# Side-chain replacements in a minibinder against a DUF6176 family protein

The target is a DUF6176 family protein from Halorubellus, or possibly one domain of it.

Target sequence: MTEVQLARCEVRSGKEDRIRDWYETLANDRFSETAASLVSEGTLTESAFLQQNEGGASYLYVLMEWTDSDDAPPSADETLAIVEEHHDVLAETLVGEDWEELEPLGHMVNPER

The site combines a strand surface (Q5, A7, V62, M64, W66), neighbouring loop residues (W99, E101), and helical stretches around E41 and from D77 to H87. Acidic side chains lie among its hydrophobic patches.

Starting binder sequence: SEELKKIRKEAKEAVRSSNVSEEKKKKMLRLLDIHKNGEEIGKFGQHLFMRVVKLIMSIIRRN

The two are predicted to dock like this:
């Protein structure tokens, strides 16, 4: 069964560009490592959005789709490294690990994709 | 969340008794602690934690 969840976490003041640069790295220059991580996790998609508010707190929104598969994919040391780096960036840029989860109302997938 | 605490404890024990290098053990133990504050977490937070557990266990079982 596919799970779909959206959550947000407050971004520390002044760390917005750090988050932008990191996700650009994950999606482009280091995408092969990112993809291996998603496969190992059973994560189908991970989409990140930054809401930068003038005069208020900024938020990182993350939308994920995953399956509850127990299968263990082949693993590599490089996957461990990028997962640790990702954690370090989030610890640097986010206010705690206080993910505010939003209520999923529906998940409509084009059957032709 | 008592189930997640048990899973974390068991994963840490597996790391400590594994054949991976001490450097990898340090990284893995650190990663297993990144979600300890999510005691009352929803499905999103549970997935974040479990994806770390799955990765670590797949590496340990390979070695």

The 63-residue binder meets this site mainly through its second and third helices. All structures and binding effects described here are computed, and none has been measured. Each candidate is built from and compared with the template, the best design up to that point.

## 1. Binder positions 51 and 59

R51N with I59V leaves the predicted hold on the target about as it was. Arginine's salt bridges to target E41 and E46 give way to a hydrogen bond from asparagine to E41. V59 rests against target D77, where isoleucine made only glancing contacts. The salt bridges appear replaceable, but the starting design remains the template.

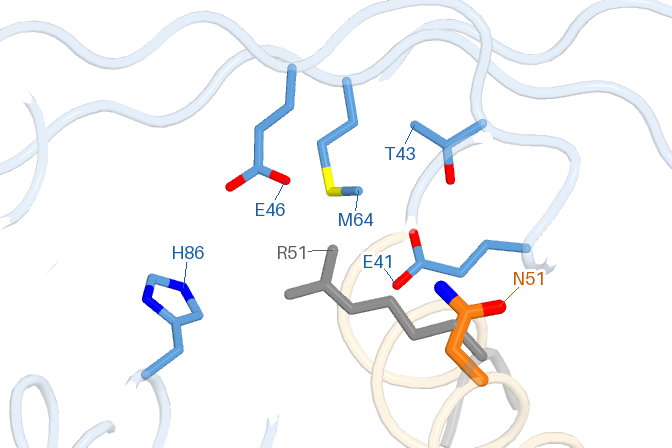
R51N near target E41, T43 and E46, with the old side chain gray, the new one orange and target residues blue. Only one of the repeated predictions is pictured each time, with dashes for its possible hydrogen bonds; the text counts only contacts that most of the models share.

## 2. Binder positions 47 and 55

H47Q with L55V is predicted to favor binding. Q47 still lies against target M64 and W66, but hydrogen-bonds to W66 instead of T43. The smaller V55 keeps target V83, gives up T79 and L80, and reaches E41. Binder K54 and S58 gain contacts with target E41 and P74, suggesting that the helix settles differently, although binder G45 loses its backbone bond to E101. Both replacements enter the template.

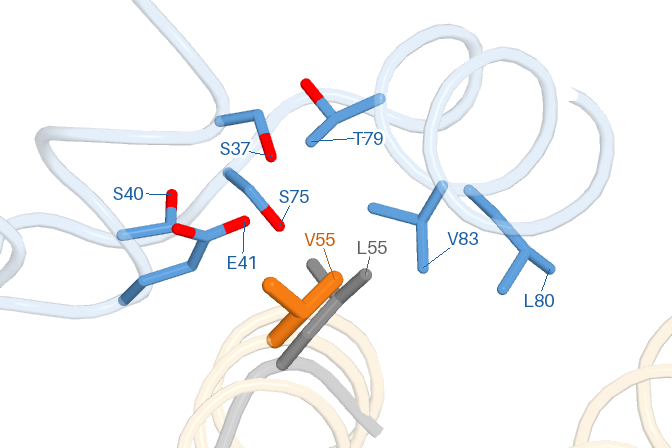
L55V with target E41, T79, L80 and V83.

## 3. Binder positions 24, 34, 42 and 44

The K24N, I34H, G42Y and F44M variant is predicted to be a much weaker binder, and no reliable bound arrangement emerges. In the template, F44 nestles among target Q5, A7, V62, M64, W99 and E101, while K24 pairs with D77, I34 touches H87 and G42 grazes E101. Losing the aromatic ring is a plausible cause, but any of the four replacements could contribute.

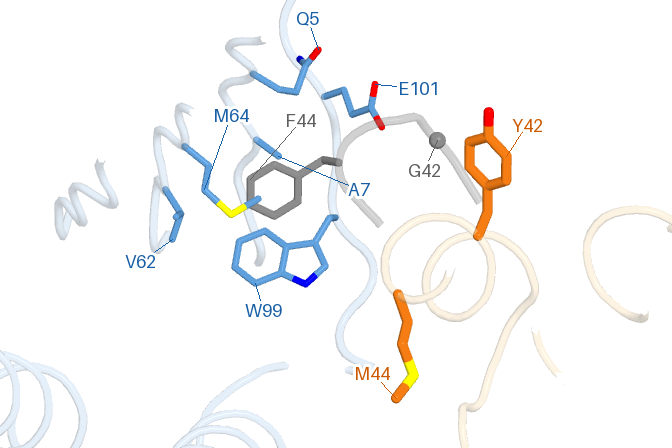
F44M and G42Y laid onto the earlier design's pose, with target Q5, A7, V62, M64, W99 and E101.

## 4. Binder positions 51 and 59

R51K with I59K leaves the modelled hold much looser. K51 preserves both salt bridges, to target E41 and E46, and adds contact with M64. K59 leaves target L80 for E78, and binder K24 also loses its packing against D77 and L80. The cost may lie in uncovering the hydrophobic L80, though neither lysine is tested alone.

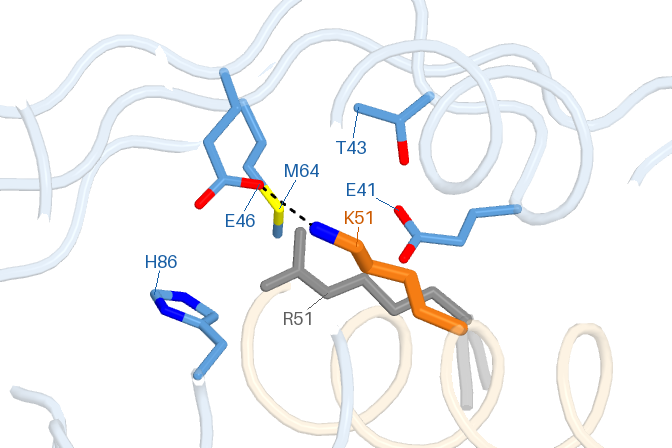
R51K with target E41, E46 and M64.

## 5. Binder positions 36, 45, 51 and 58

Together, K36S, G45E, R51Y and S58P strongly disfavor predicted binding. Position 36 has no lasting contact either way. E45 gains contacts with target W99, and Y51 trades its salt bridges for M64 packing and a hydrogen bond to T43. P58 loses serine's hydrogen bonds to target S75 and may also distort the helix, since proline lacks a backbone NH.

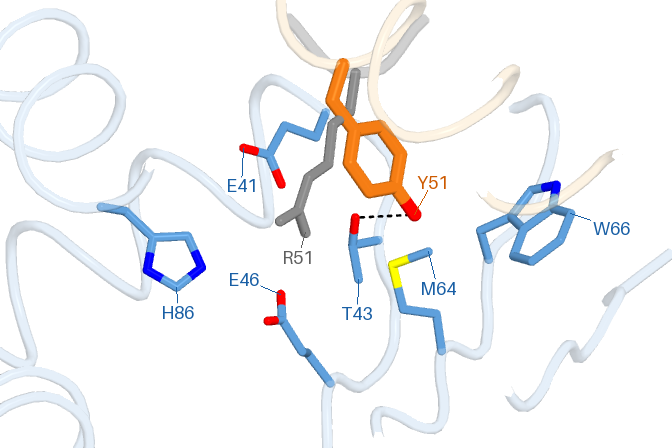
R51Y with target E41, T43, E46 and M64.

## 6. Binder positions 54 and 62

The K54R and R62A variant is predicted to bind about as strongly as the template, which is retained. R54 keeps lysine's contact with target E41 and adds a hydrogen bond to its backbone. A62 settles against target S75, which arginine only brushed, while binder S58 loses contact with P74. These small exchanges may offset one another.

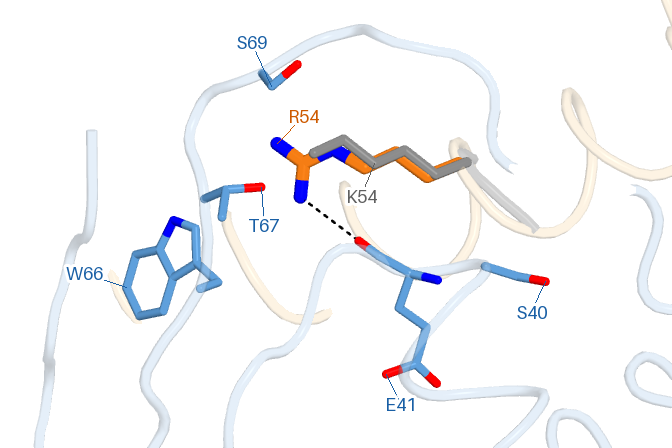
K54R with target S40, E41 and T67.

## 7. Binder positions 24, 30, 34 and 43

K24R, R30L, I34T and K43R leave the computed hold looser. R24 and R43 keep the salt bridges to target D77 and E3, although R24 no longer touches L80. T34 adds a hydrogen bond to target H87. The clearest loss is at L30, which cannot reproduce arginine's salt bridges to target E84 and D88, suggesting that this acidic edge prefers a positive partner.

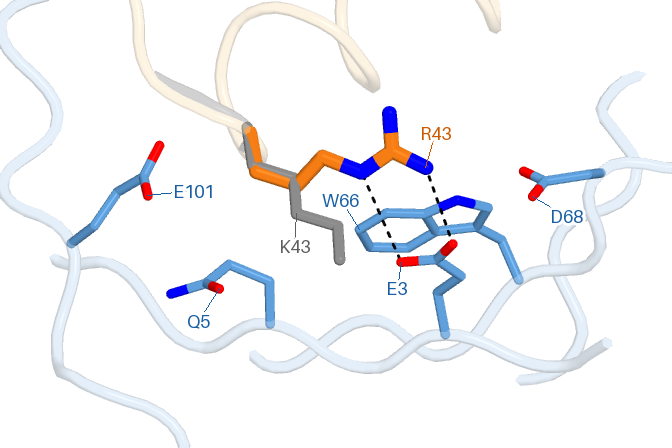
K43R with target E3, W66 and E101.

## 8. Binder positions 48 and 51

L48M with R51Q favors binding in the prediction. M48 keeps target W99 but releases M64. Q51 stays against target E41 and exchanges the salt bridges for a hydrogen bond to T43; a neutral amide may suit this spot beside the hydrophobic patch. Binder V52 gains the target H87 contact that I34 loses, and binder N63 bonds to D77. Both replacements are carried forward.

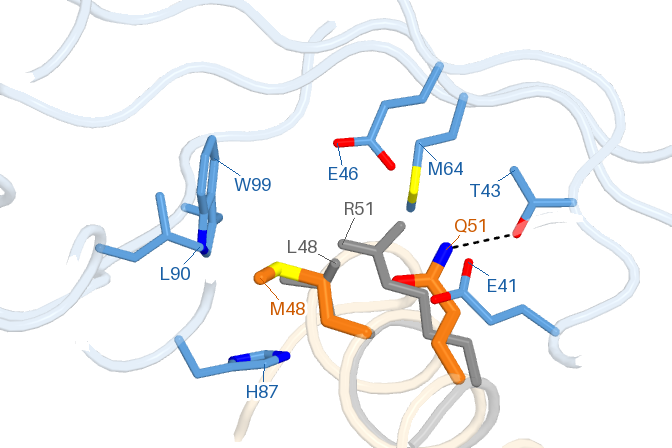
R51Q and L48M with target E41, T43, M64 and W99.

## 9. Binder positions 35, 54, 59 and 63

The H35F, K54R, I59V and N63H variant is expected to be neither stronger nor weaker. F35 packs against target E97 and W99, where histidine only skimmed E97. R54 adds its bond to the target E41 backbone, and H63 preserves the bond to D77. The shorter V59 largely withdraws from target L80, perhaps cancelling those gains. The template is unchanged.

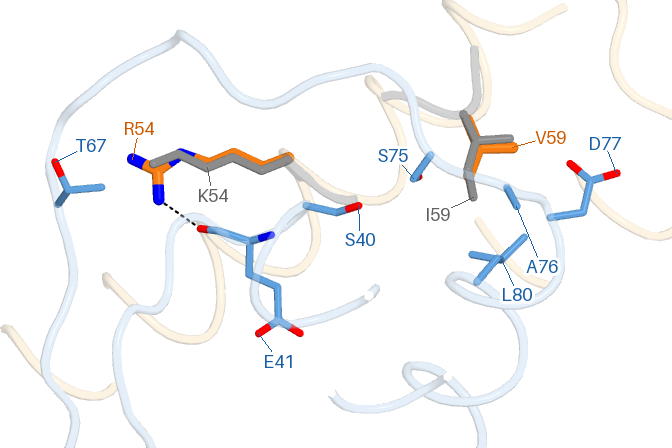
K54R and I59V with target E41, D77 and L80.

## 10. Binder positions 51 and 55

Q51R with V55L, which restores two starting residues, loosens the predicted hold. R51 regains salt bridges to target E41 and E46 but loses the T43 hydrogen bond. L55 touches only target V83, whereas valine also reached E41 and T79. Binder M48 shifts from target W99 to M64, and binder K27 and N63 lose their polar links. The larger pair may seat the helix less well.

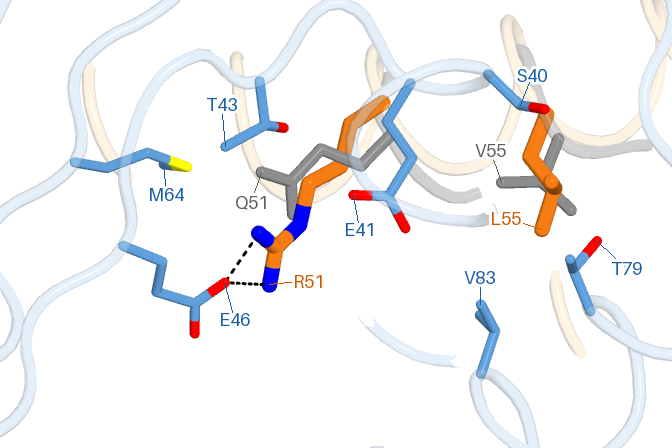
Q51R and V55L with target E41, T43, E46, T79 and V83.

## 11. Binder positions 28, 43, 52 and 61

M28F, K43R, V52I and R61M are predicted to disfavor binding strongly. Direct contacts hardly change: F28 meets target L80, R43 keeps E3, W66 and E101, I52 meets H87, and position 61 stays uninvolved. However, binder K24 loses packing against target D77 and L80, and binder L31 loses V83. Added bulk may displace the second helix, although the contacts do not identify a cause.

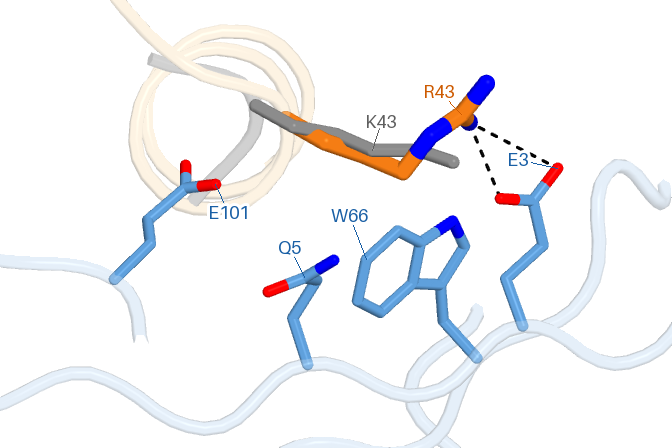
K43R with target E3, W66 and E101.

## 12. Binder positions 43, 48, 51 and 63

The K43A, M48I, Q51L and N63V variant is the weaker binder by prediction. A43 retains its backbone bond to target E101 but loses E3 and W66. I48 loses target W99, while L51 and V63 cannot supply the side-chain hydrogen bonds to T43 and D77. Binder Q47 also loses its bond to W66. The decline may reflect these accumulated losses.

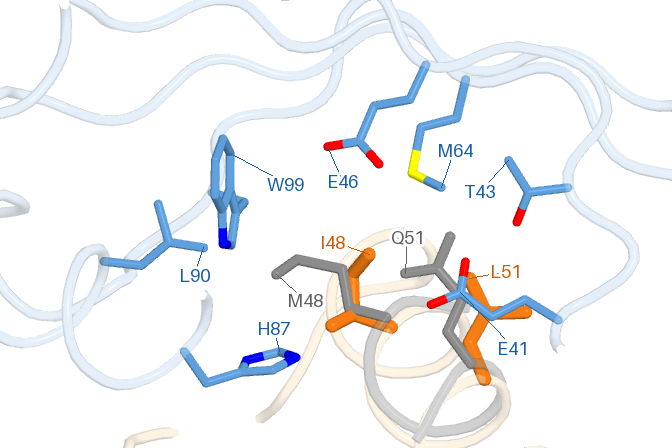
Q51L and M48I with target E41, T43, M64 and W99.

## 13. Binder positions 28, 34, 54 and 59

M28E, I34V, K54E and I59V leave the modelled hold far looser, and the binder shifts on the target. E28 gives up target L80 and sits near the like-charged E84, while E54 loses E41. V34 moves from the vicinity of target H87 to E97, and V59 leaves L80. Repulsion between the new glutamates and the acidic site is a likely contributor.

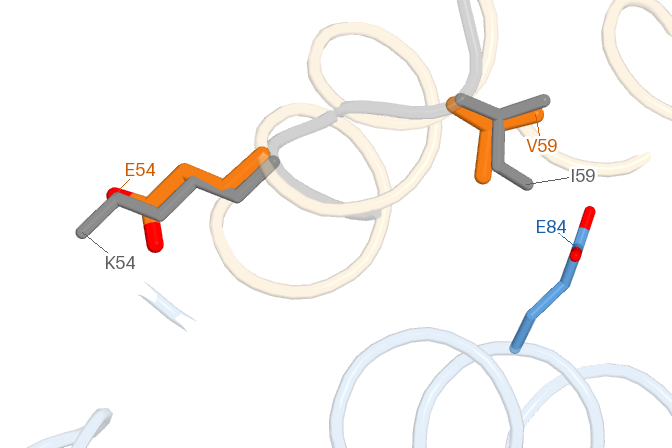
I59V and K54E near target E84, with the old binder laid onto the new pose.

## 14. Binder positions 27, 35, 54 and 63

K27R, H35F, K54R and N63H together favor predicted binding. R27 keeps lysine's contacts with target L80 and E84, including the salt bridge. F35 gains target E97 and W99, R54 bonds to the E41 backbone, and H63 keeps the D77 bond. This candidate differs from candidate 9 only in having R27 and retaining I59, so either or both may account for the advantage. All four replacements join the template.

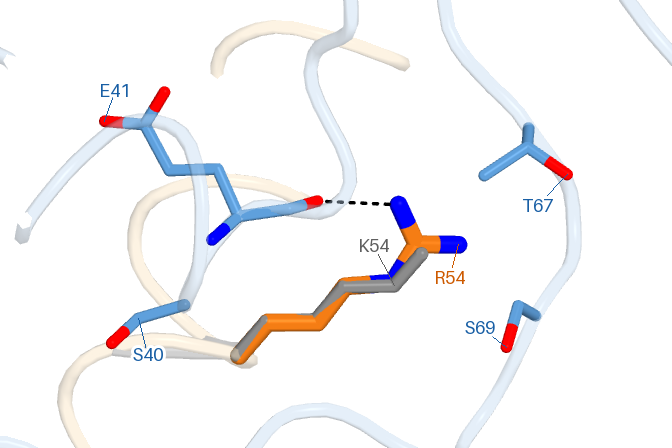
K54R with target S40, E41 and T67.

## 15. Binder positions 45 and 62

The G45K and R62A variant is predicted to match the template, which stays in place. K45 reaches target W99, which glycine did not, but binder F35 loses that contact. A62 forfeits arginine's salt bridge to target D77 and its bond to the S75 backbone. Those links are either worth little or compensated here.

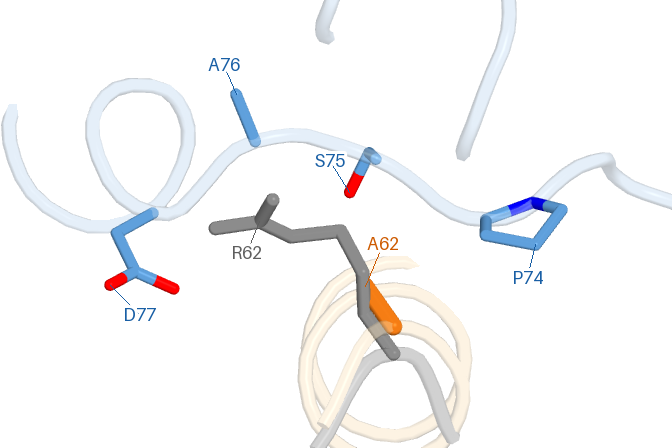
R62A with target P74, S75, A76 and D77.

## 16. Binder positions 42, 43, 52 and 62

G42S, K43R, V52T and R62A loosen the computed hold. S42 gains contact with target E101, but R43 loses the salt bridge to E3. T52 replaces packing against target H87 with a hydrogen bond, and A62 again loses its polar links. Binder F35 and Q47 lose target W99 and M64, respectively. Because R62A is tolerated in other candidates, the other replacements are the likelier causes.

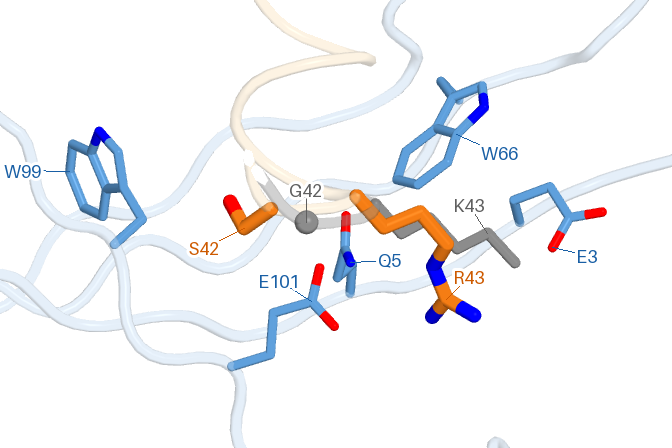
K43R and G42S with target E3, W66 and E101.

## 17. Binder positions 61 and 62

R61K with R62A has an essentially neutral influence on predicted binding, and neither is retained. R61 only grazed target A72, and K61 has no persistent partner. A62 gives up the links to target S75 and D77, while binder I59 gains contact with D77. This supports a minor role for the R62 side chain.

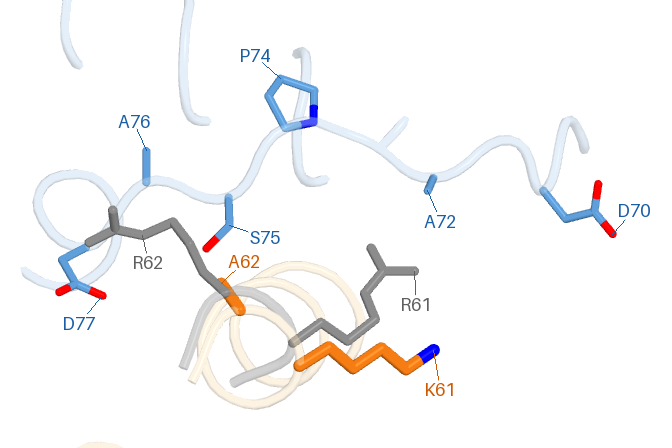
R62A and R61K with target A72, S75 and D77.

## 18. Binder positions 24 and 45

The K24I and G45K variant is expected to bind about as well as the template and is not adopted. I24 loses the salt bridge to target D77, while K45 gains W99 and a bond to the E97 backbone. Elsewhere, binder R54 pairs with target D70, but binder I34, F35 and R62 each lose a contact. Gains and losses appear to balance.

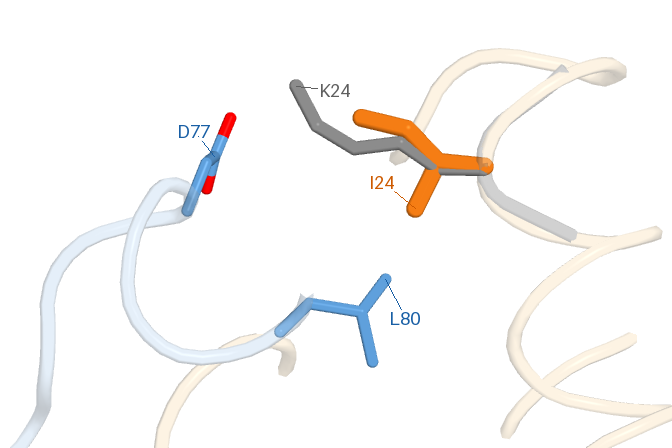
K24I with target D77 and L80.

## The final design and the preferences of the site

Candidate 14 is the best design overall, with a confidently modelled interface and predicted binding far stronger than at the start. It carries K27R, H35F, H47Q, L48M, R51Q, K54R, L55V and N63H.

Final binder sequence: SEELKKIRKEAKEAVRSSNVSEEKKKRMLRLLDIFKNGEEIGKFGQQMFMQVVRVIMSIIRRH

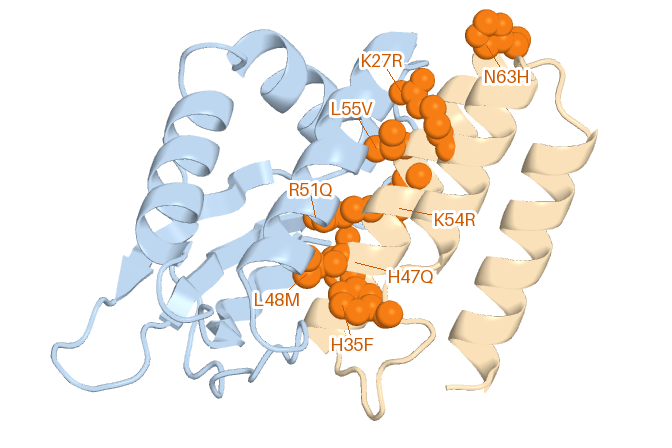
The final complex, with the target pale blue, the binder pale orange and side chains that differ from the start as orange spheres.

Replacements are always tested in groups, so individual preferences remain inferences. On the strand surface, the predictions favor keeping binder F44 as an aromatic anchor, with backbone bonds from positions 43 and 44 to target E101. Binder M48 and F35 cover target W99, and glutamines at 47 and 51 combine packing with hydrogen bonds to target W66 and T43.

Along the target's L80–H87 stretch, the predictions favor moderately sized hydrophobic residues: binder M28, L31, V52, V55 and I59. Around them, binder K43, R27 and R30 meet target E3, E84 and D88, while binder R54 and H63 hydrogen-bond to the E41 backbone and D77. Salt bridges from binder positions 24, 51 and 62 appear dispensable.

The predictions disfavor combinations that place acids at binder positions 28 and 54, add bulk or charge beside target L80, put proline at binder position 58, remove the F44 ring, or strip several polar contacts at once.